# Shaping a nanobody against a HicB-family protein

The target, a predicted HicB-family nuclease of the RNase H fold from Lachnospiraceae: MIGNILEYKGYHSKIEYDAESKVLRGKIEGVSDFIDFETDDIADVENQFHQAVDDYIEFCKEVGKKPEKEYKGMFNVRISPDLHKKLAICALKDGETLNSEVEKAIIQFINMSFESVSLNNKISAK

The starting nanobody: DVQLVESGGGVVQPGGSLRLSCVASGYISSFGLIGWYRQAPGKEREKVAHILRDGTISYADSAKGRFTISRDESKNTVYLQMNSLRPEDTAAYYCRAWGYHRYRSYWGQGTLVTVSS

In silico complex, binder last:
């Protein structure tokens, strides 16, 4: 199943169908605050997403809390011990931190993903 | 479903008083924040006052000293006592609540307050 990702005011949500409740659900990705929405009407899903984001922002304004921004550059990963060791050795050879080596690896992965998308778009344009 | 029903609006002369009520269909203690907002014709909706679940109260500058927000959990109601009313207080007044630990909010349908000489 291909996920549907919505964006509004810098927040993102993936929409999923809950077959037990027969509703579409989403939550805001990349924040620790829990912000969600649901609807049984596919035509209403974007409106519910926008309202959930607006409700959160307005709540923060009312109580003097800064709204949490998505993607602070910190997250937990779990990888195999062998990959961890190999990456740490690469960091030593490069004179870099483990974090710096991870960032380099992520940059390369993302660049490959964008290159694949860009090539597909050029082919499709024909 | 949560429903909020406002009442107590009406027409009053400058200097008069009105007491607005907001009755919740669920337990009022299930909200993290309940407040009053107003919208005058041609203007954006603005905060008037709010009360947090822990009892902390906040007023807009335009309401300080004239308006009092309070709640009565036994009646599942939040009040806005409005004294020394002025023509610029003319607006539709709305009750709004956010759920406790959830950031979704609910609006009432509004009650009209008109202050005219």
């Amino acid at each position: 199943m291909i996920g549907n990702i919505l964006e509004y005011k810098g927040y993102h949500s993936k929409i999923e169908y809950d077959a037990e409740s027969k509703v579409l659900r989403g939550k805001i990705e990349g924040v620790s605050d829990f912000i969600d929405f649901e609807t049984d009407d596919i035509a209403d899903v974007e409106n519910q997403f926008h309202q959930a984001v607006d409700d959160y922002i307005e709540f923060c304004k009312e109580v003097g809390k800064k709204p949490e921004k998505e993607y602070k550059g910190m997250f937990n990963v779990r990888i195999s011990p062998d990959l961890h060791k190999k990456l740490a050795i690469c960091a030593l050879k490069d004179g870099e931190t483990l974090n710096s080596e991870v960032e380099k690896a992520i940059i390369q992965f993302i660049n490959m993903s964008f290159e694949s998308v860009s090539l597909n778009n050029k082919i499709s344009a024909k | 479903d949560v429903q909020l029903v406002e009442s107590g609006g009406g027409v009053v002369q400058p200097g008069g008083s009105l007491r607005l009520s907001c009755v919740a269909s669920g337990y009022i203690s299930s909200f993290g924040l309940i407040g009053w907002y107003r919208q005058a014709p041609g203007k954006e909706r603005e905060k008037v006052a709010h009360i947090l679940r822990d009892g902390t109260i906040s007023y807009a500058d335009s309401a300080k000293g004239r308006f009092t927000i309070s709640r009565d959990e036994s009646k599942n109601t939040v009040y806005l006592q409005m004294n020394s009313l002025r023509p610029e207080d003319t607006a539709a007044y709305y009750c709004r609540a956010w759920g406790y630990h959830r950031y979704r909010s609910y609006w009432g349908q509004g009650t009209l307050v008109t202050v005219s000489s």

The target site combines a helical face (Q48, Q51, A52, D55, Y56, F59, E62, V63), a loop (F34, I35) and a strand (D36, F37), mixing acidic and hydrophobic side chains. Numbering runs sequentially along each chain, without an antibody scheme. Every structure and outcome here is computed, not measured.

## Round 1

What does L52M do in CDR2? The calculation is indifferent. Leucine only grazes the target's V63, while the longer methionine rests against it, without apparent benefit. The starting design remains the current lead.

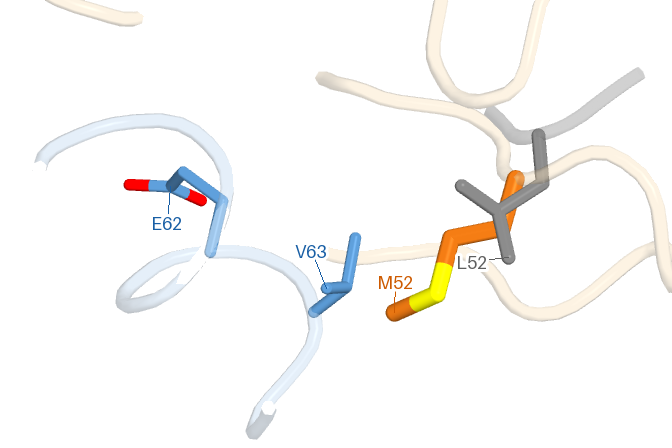
L52M near the target's E62 and V63, with the old side chain gray, the new one orange and target residues blue. Dashes in these pictures mark polar contacts in a single prediction; some don't hold up in repeat predictions, and the text doesn't count them.

## Round 2

How does R104G fare in CDR3? It underperforms in silico. Arginine hydrogen-bonds to the target's Q48, lies against A52 and forms a salt bridge with D55. Glycine can offer none of these side-chain contacts, which may be why no reliable binding pose emerges.

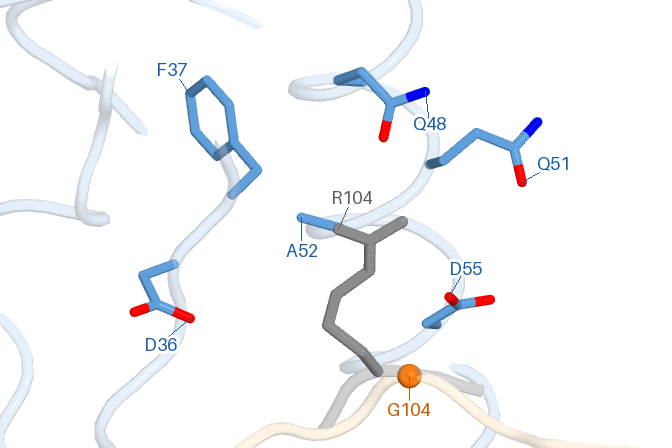
R104G with the target's D36, F37, Q48, Q51, A52 and D55.

## Round 3

And S105N, next door? This swap is expected to hurt. Serine hydrogen-bonds to the target's D55 through both backbone and side chain. Asparagine is polar too, but perhaps too long for that geometry, and the model cannot place the variant with confidence.

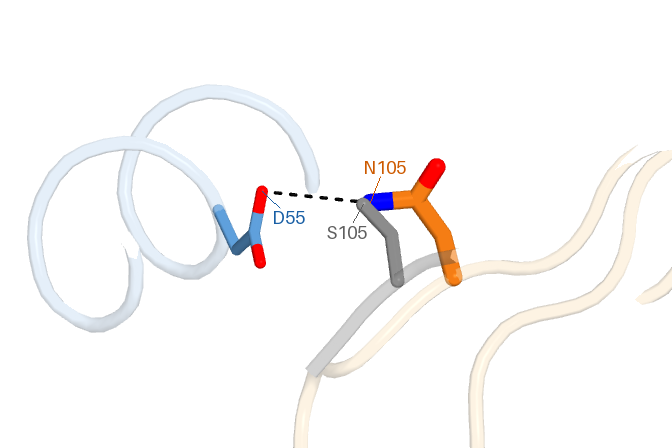
S105N beside the target's D55.

## Round 4

What follows from R96H in CDR3? Predicted binding is about the same, so the current lead stands. Arginine's salt bridges to the target's D55 and E58 vanish, and histidine finds no lasting partner. Some neighboring contacts also go, but the binder's H101 reaches the target's F34 and D36, possibly compensating.

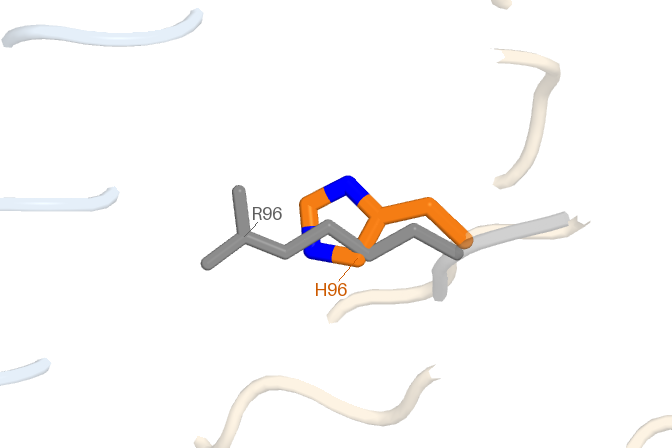
R96H, with the old binder laid onto the new pose and no target residue close enough to draw.

## Round 5

What about L33H in CDR1? The calculation favors it, and it becomes the current lead. Leucine touches the target's F59 and E62, whereas histidine keeps only F59.

The binder also repositions. Its H101 meets the target's F34 and makes a backbone hydrogen bond with D36, and its H50 reaches V63, while salt bridges from K47 to E62 and R96 to D55 are lost. The gain may come from this new seating more than from histidine itself.

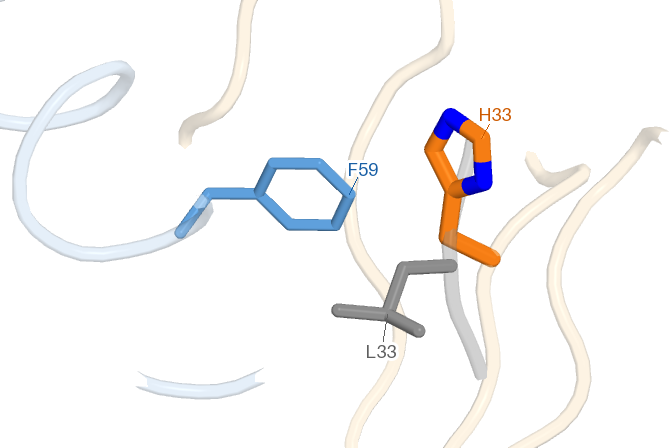
L33H by the target's F59, with the old binder laid onto the new pose.

## Round 6

Where does R102M take CDR3? The variant is less likely to bind, by the model. In the current lead, arginine hydrogen-bonds to the target's Q48 and Q51, lies along Q51 and A52, and pairs with D55. Methionine merely brushes D36, suggesting that length without a charged, hydrogen-bonding tip is insufficient.

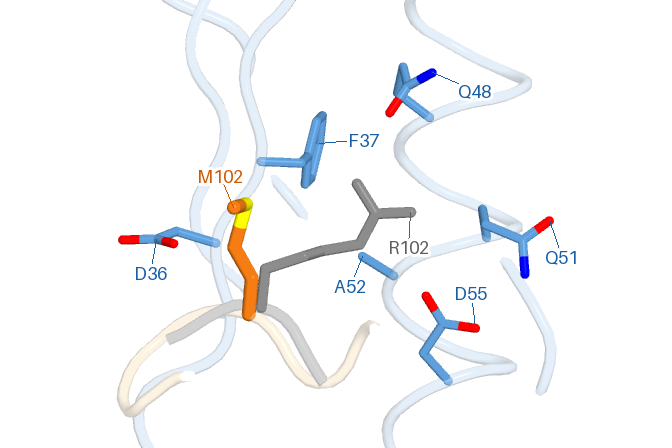
R102M with the target's D36, F37, Q48, Q51, A52 and D55.

## Round 7

How is W98L received in CDR3? It is strongly disfavored by the calculation. Tryptophan covers the target's F59 and E62, and with leucine no dependable pose appears. Leucine may fit poorly among these neighbors, though that does not show that a ring is required.

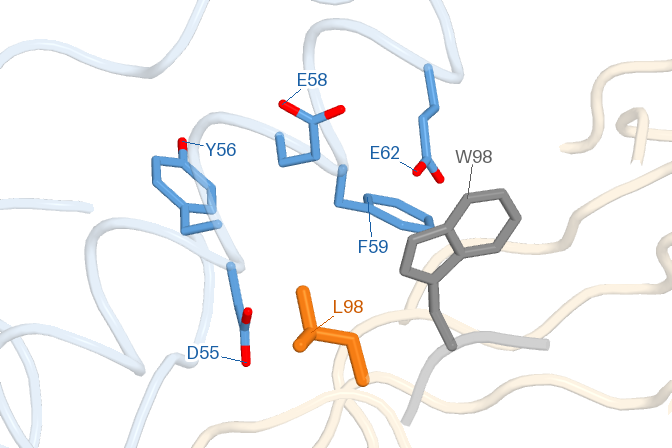
W98L with the target's D55, Y56, E58, F59 and E62.

## Round 8

What happens with R96W? It underperforms badly in silico, leaving the pose uncertain. Arginine now bridges to the target's E58 and E62. Since histidine was tolerated in the starting design, tryptophan's bulk may matter more than the lost charge.

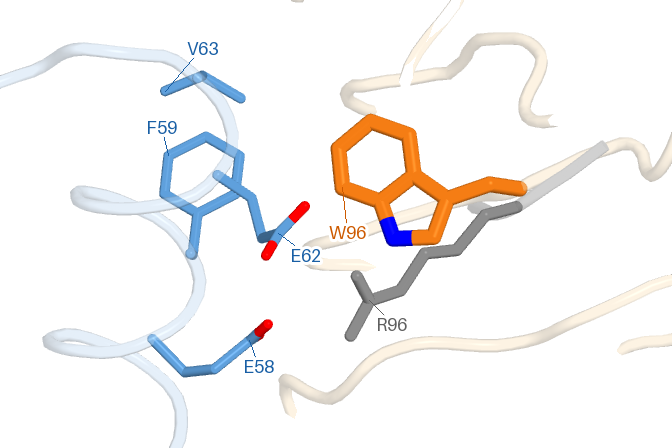
R96W laid onto the earlier design's pose, with the target's E58, F59, E62 and V63.

## Round 9

What does Y103I bring to CDR3? It is expected to hurt. Both residues touch the target's I35, D55, Y56 and F59, but a broad ring plausibly fills this largely hydrophobic patch better. The binder's H101 also loses F34 and its backbone bond to D36, although R102 takes up such a bond.

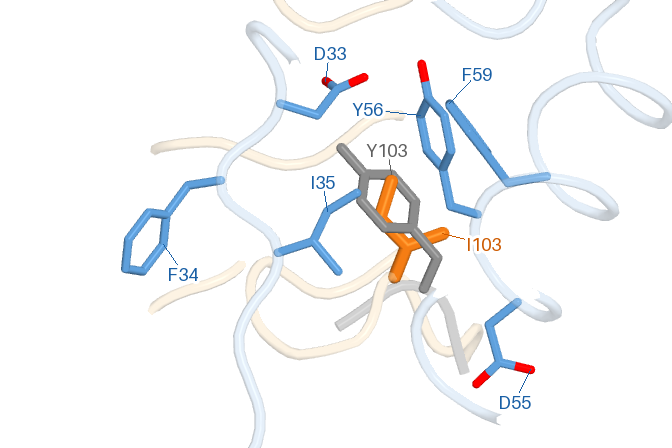
Y103I with the target's D33, F34, I35, D55, Y56 and F59.

## Round 10

How about H101G in CDR3? It outperforms the current lead in silico and replaces it. Histidine's packing against the target's F34 and D36 disappears, but the backbone bond to D36 survives. The binder's Y100 now meets F34, and R102 meets F37. Glycine probably lets the loop settle more comfortably against the strand.

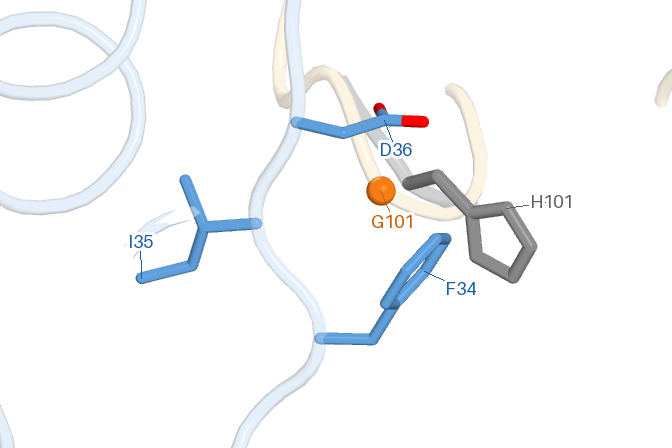
H101G with the target's F34, I35 and D36.

## Round 11

What do H33R, W98F, Y100G and R102N do together? The calculation disfavors the set. R33 keeps the target's F59 and adds a salt bridge to E62, while F98 keeps F59 and trades E62 for D55. G100 loses F34. N102 exchanges arginine's contacts with F37 and the helix for F34 and D36.

The binder moves, and its framework Y37 releases the target's E62. The loss at 102 echoes round 6, but no single swap can be blamed.

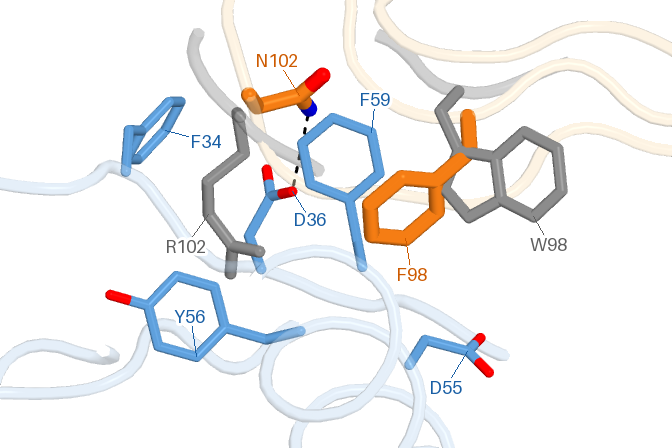
R102N and W98F with the target's F34, D36, D55, Y56 and F59, the old binder laid onto the new pose.

## Round 12

What comes of S30D in CDR1? It is expected neither to help nor to hurt, and is set aside. Neither residue holds a persistent contact with the target, so the added charge seems to go unnoticed.

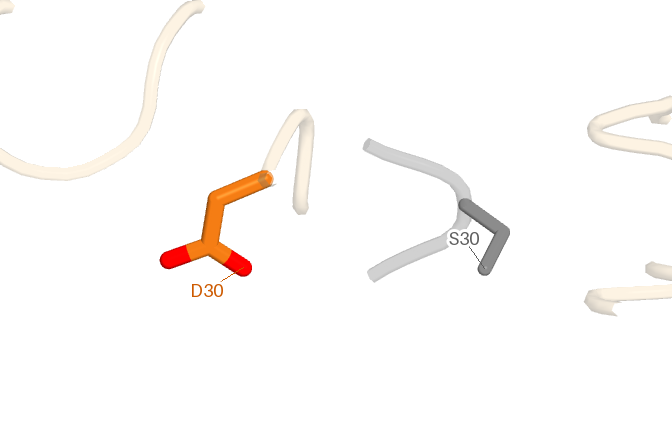
S30D, with the old binder laid onto the new pose and no target residue within drawing range.

## Round 13

And G32A, in the same loop? By the model, binding is about as likely as before, and the current lead stays. Neither residue engages the target consistently, though the binder's R102 loses touch with the target's F37.

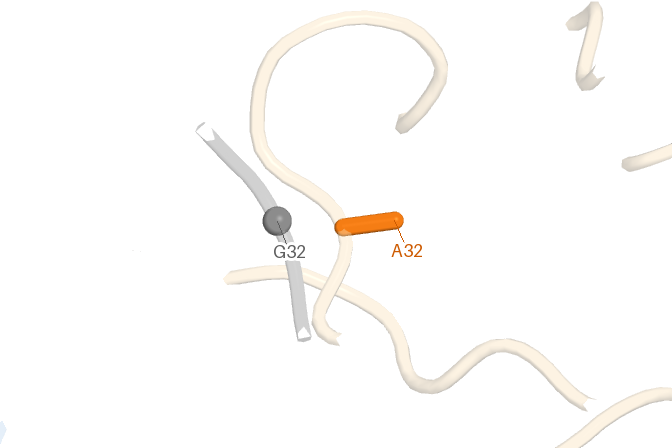
G32A, with no target residue near enough to draw.

## Round 14

What if S30D, G32A, H33L and W98I arrive together? The combination is favored by the calculation and becomes the current lead. D30 still has no partner, but A32 now touches the target's F59. The restored L33 and the new I98 both keep F59, with position 98 giving up E62. Contacts from the binder's H50 to V63 and L52 to F59 lapse.

A32, L33 and I98 plausibly form a snug hydrophobic cradle for F59. S30D and G32A were neutral alone and W98L fared poorly, so side-chain shape and context appear to matter. No one swap can take the credit.

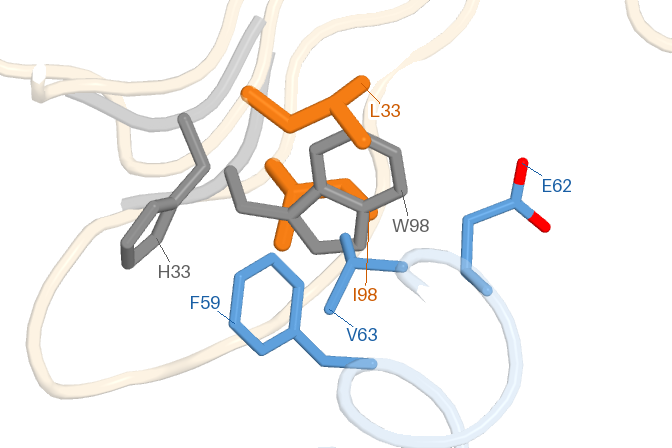
W98I and H33L with the target's F59, E62 and V63.

## Round 15

What does G101K do? It makes the design less likely to bind, by the model. Lysine keeps the backbone bond to the target's D36 and touches F34, but the binder's Y100 loses F34. Like histidine, it may compete with Y100 for that ring.

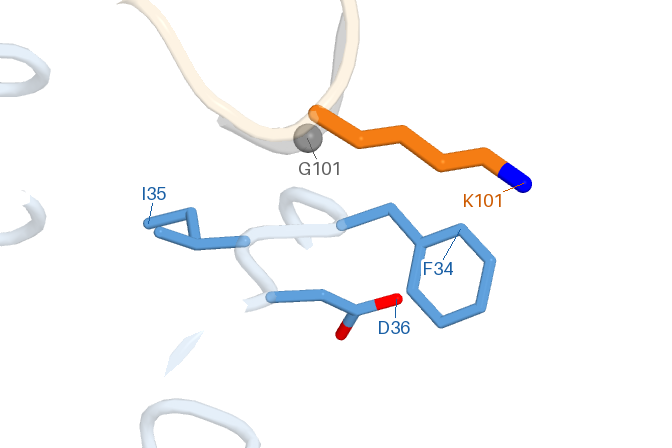
G101K with the target's F34, I35 and D36.

## What this target wants

The best design comes from round 14 and carries S30D, G32A, W98I and H101G, with leucine back at 33: DVQLVESGGGVVQPGGSLRLSCVASGYISDFALIGWYRQAPGKEREKVAHILRDGTISYADSAKGRFTISRDESKNTVYLQMNSLRPEDTAAYYCRAIGYGRYRSYWGQGTLVTVSS

It far outperforms the start in silico, although its predicted interface is only moderately confident.

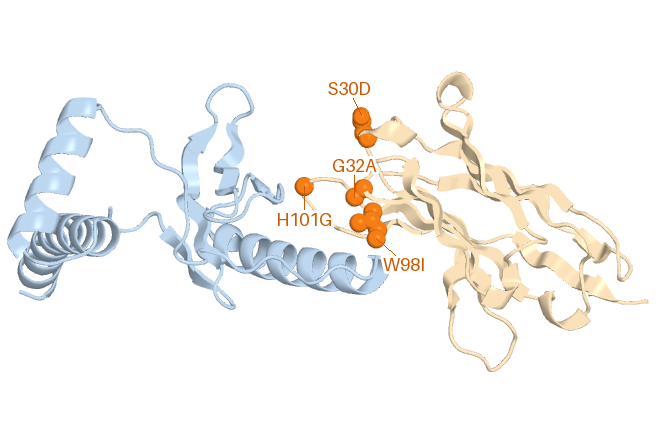
The final complex, with the target pale blue, the binder pale orange and side chains that differ from the start as orange spheres.

The predictions favor a hydrophobic group around the target's F59, supplied jointly by the binder's A32, L33 and I98. They favor an aromatic ring at 103, lying across the target's I35, D55, Y56 and F59. At 101 they favor glycine, which bonds to the backbone of D36 and leaves F34 to the binder's Y100.

On the polar side, they favor arginine at 102, reaching the target's Q51 and D55. The binder's R96 and Y37 hold the target's E62, and L52 touches V63.

The calculations argue against tryptophan at 96, methionine at 102, isoleucine at 103, histidine or lysine at 101, and a lone swap to leucine at 98. Glycine at 104 and asparagine at 105 were also disfavored, though tested only in the starting design.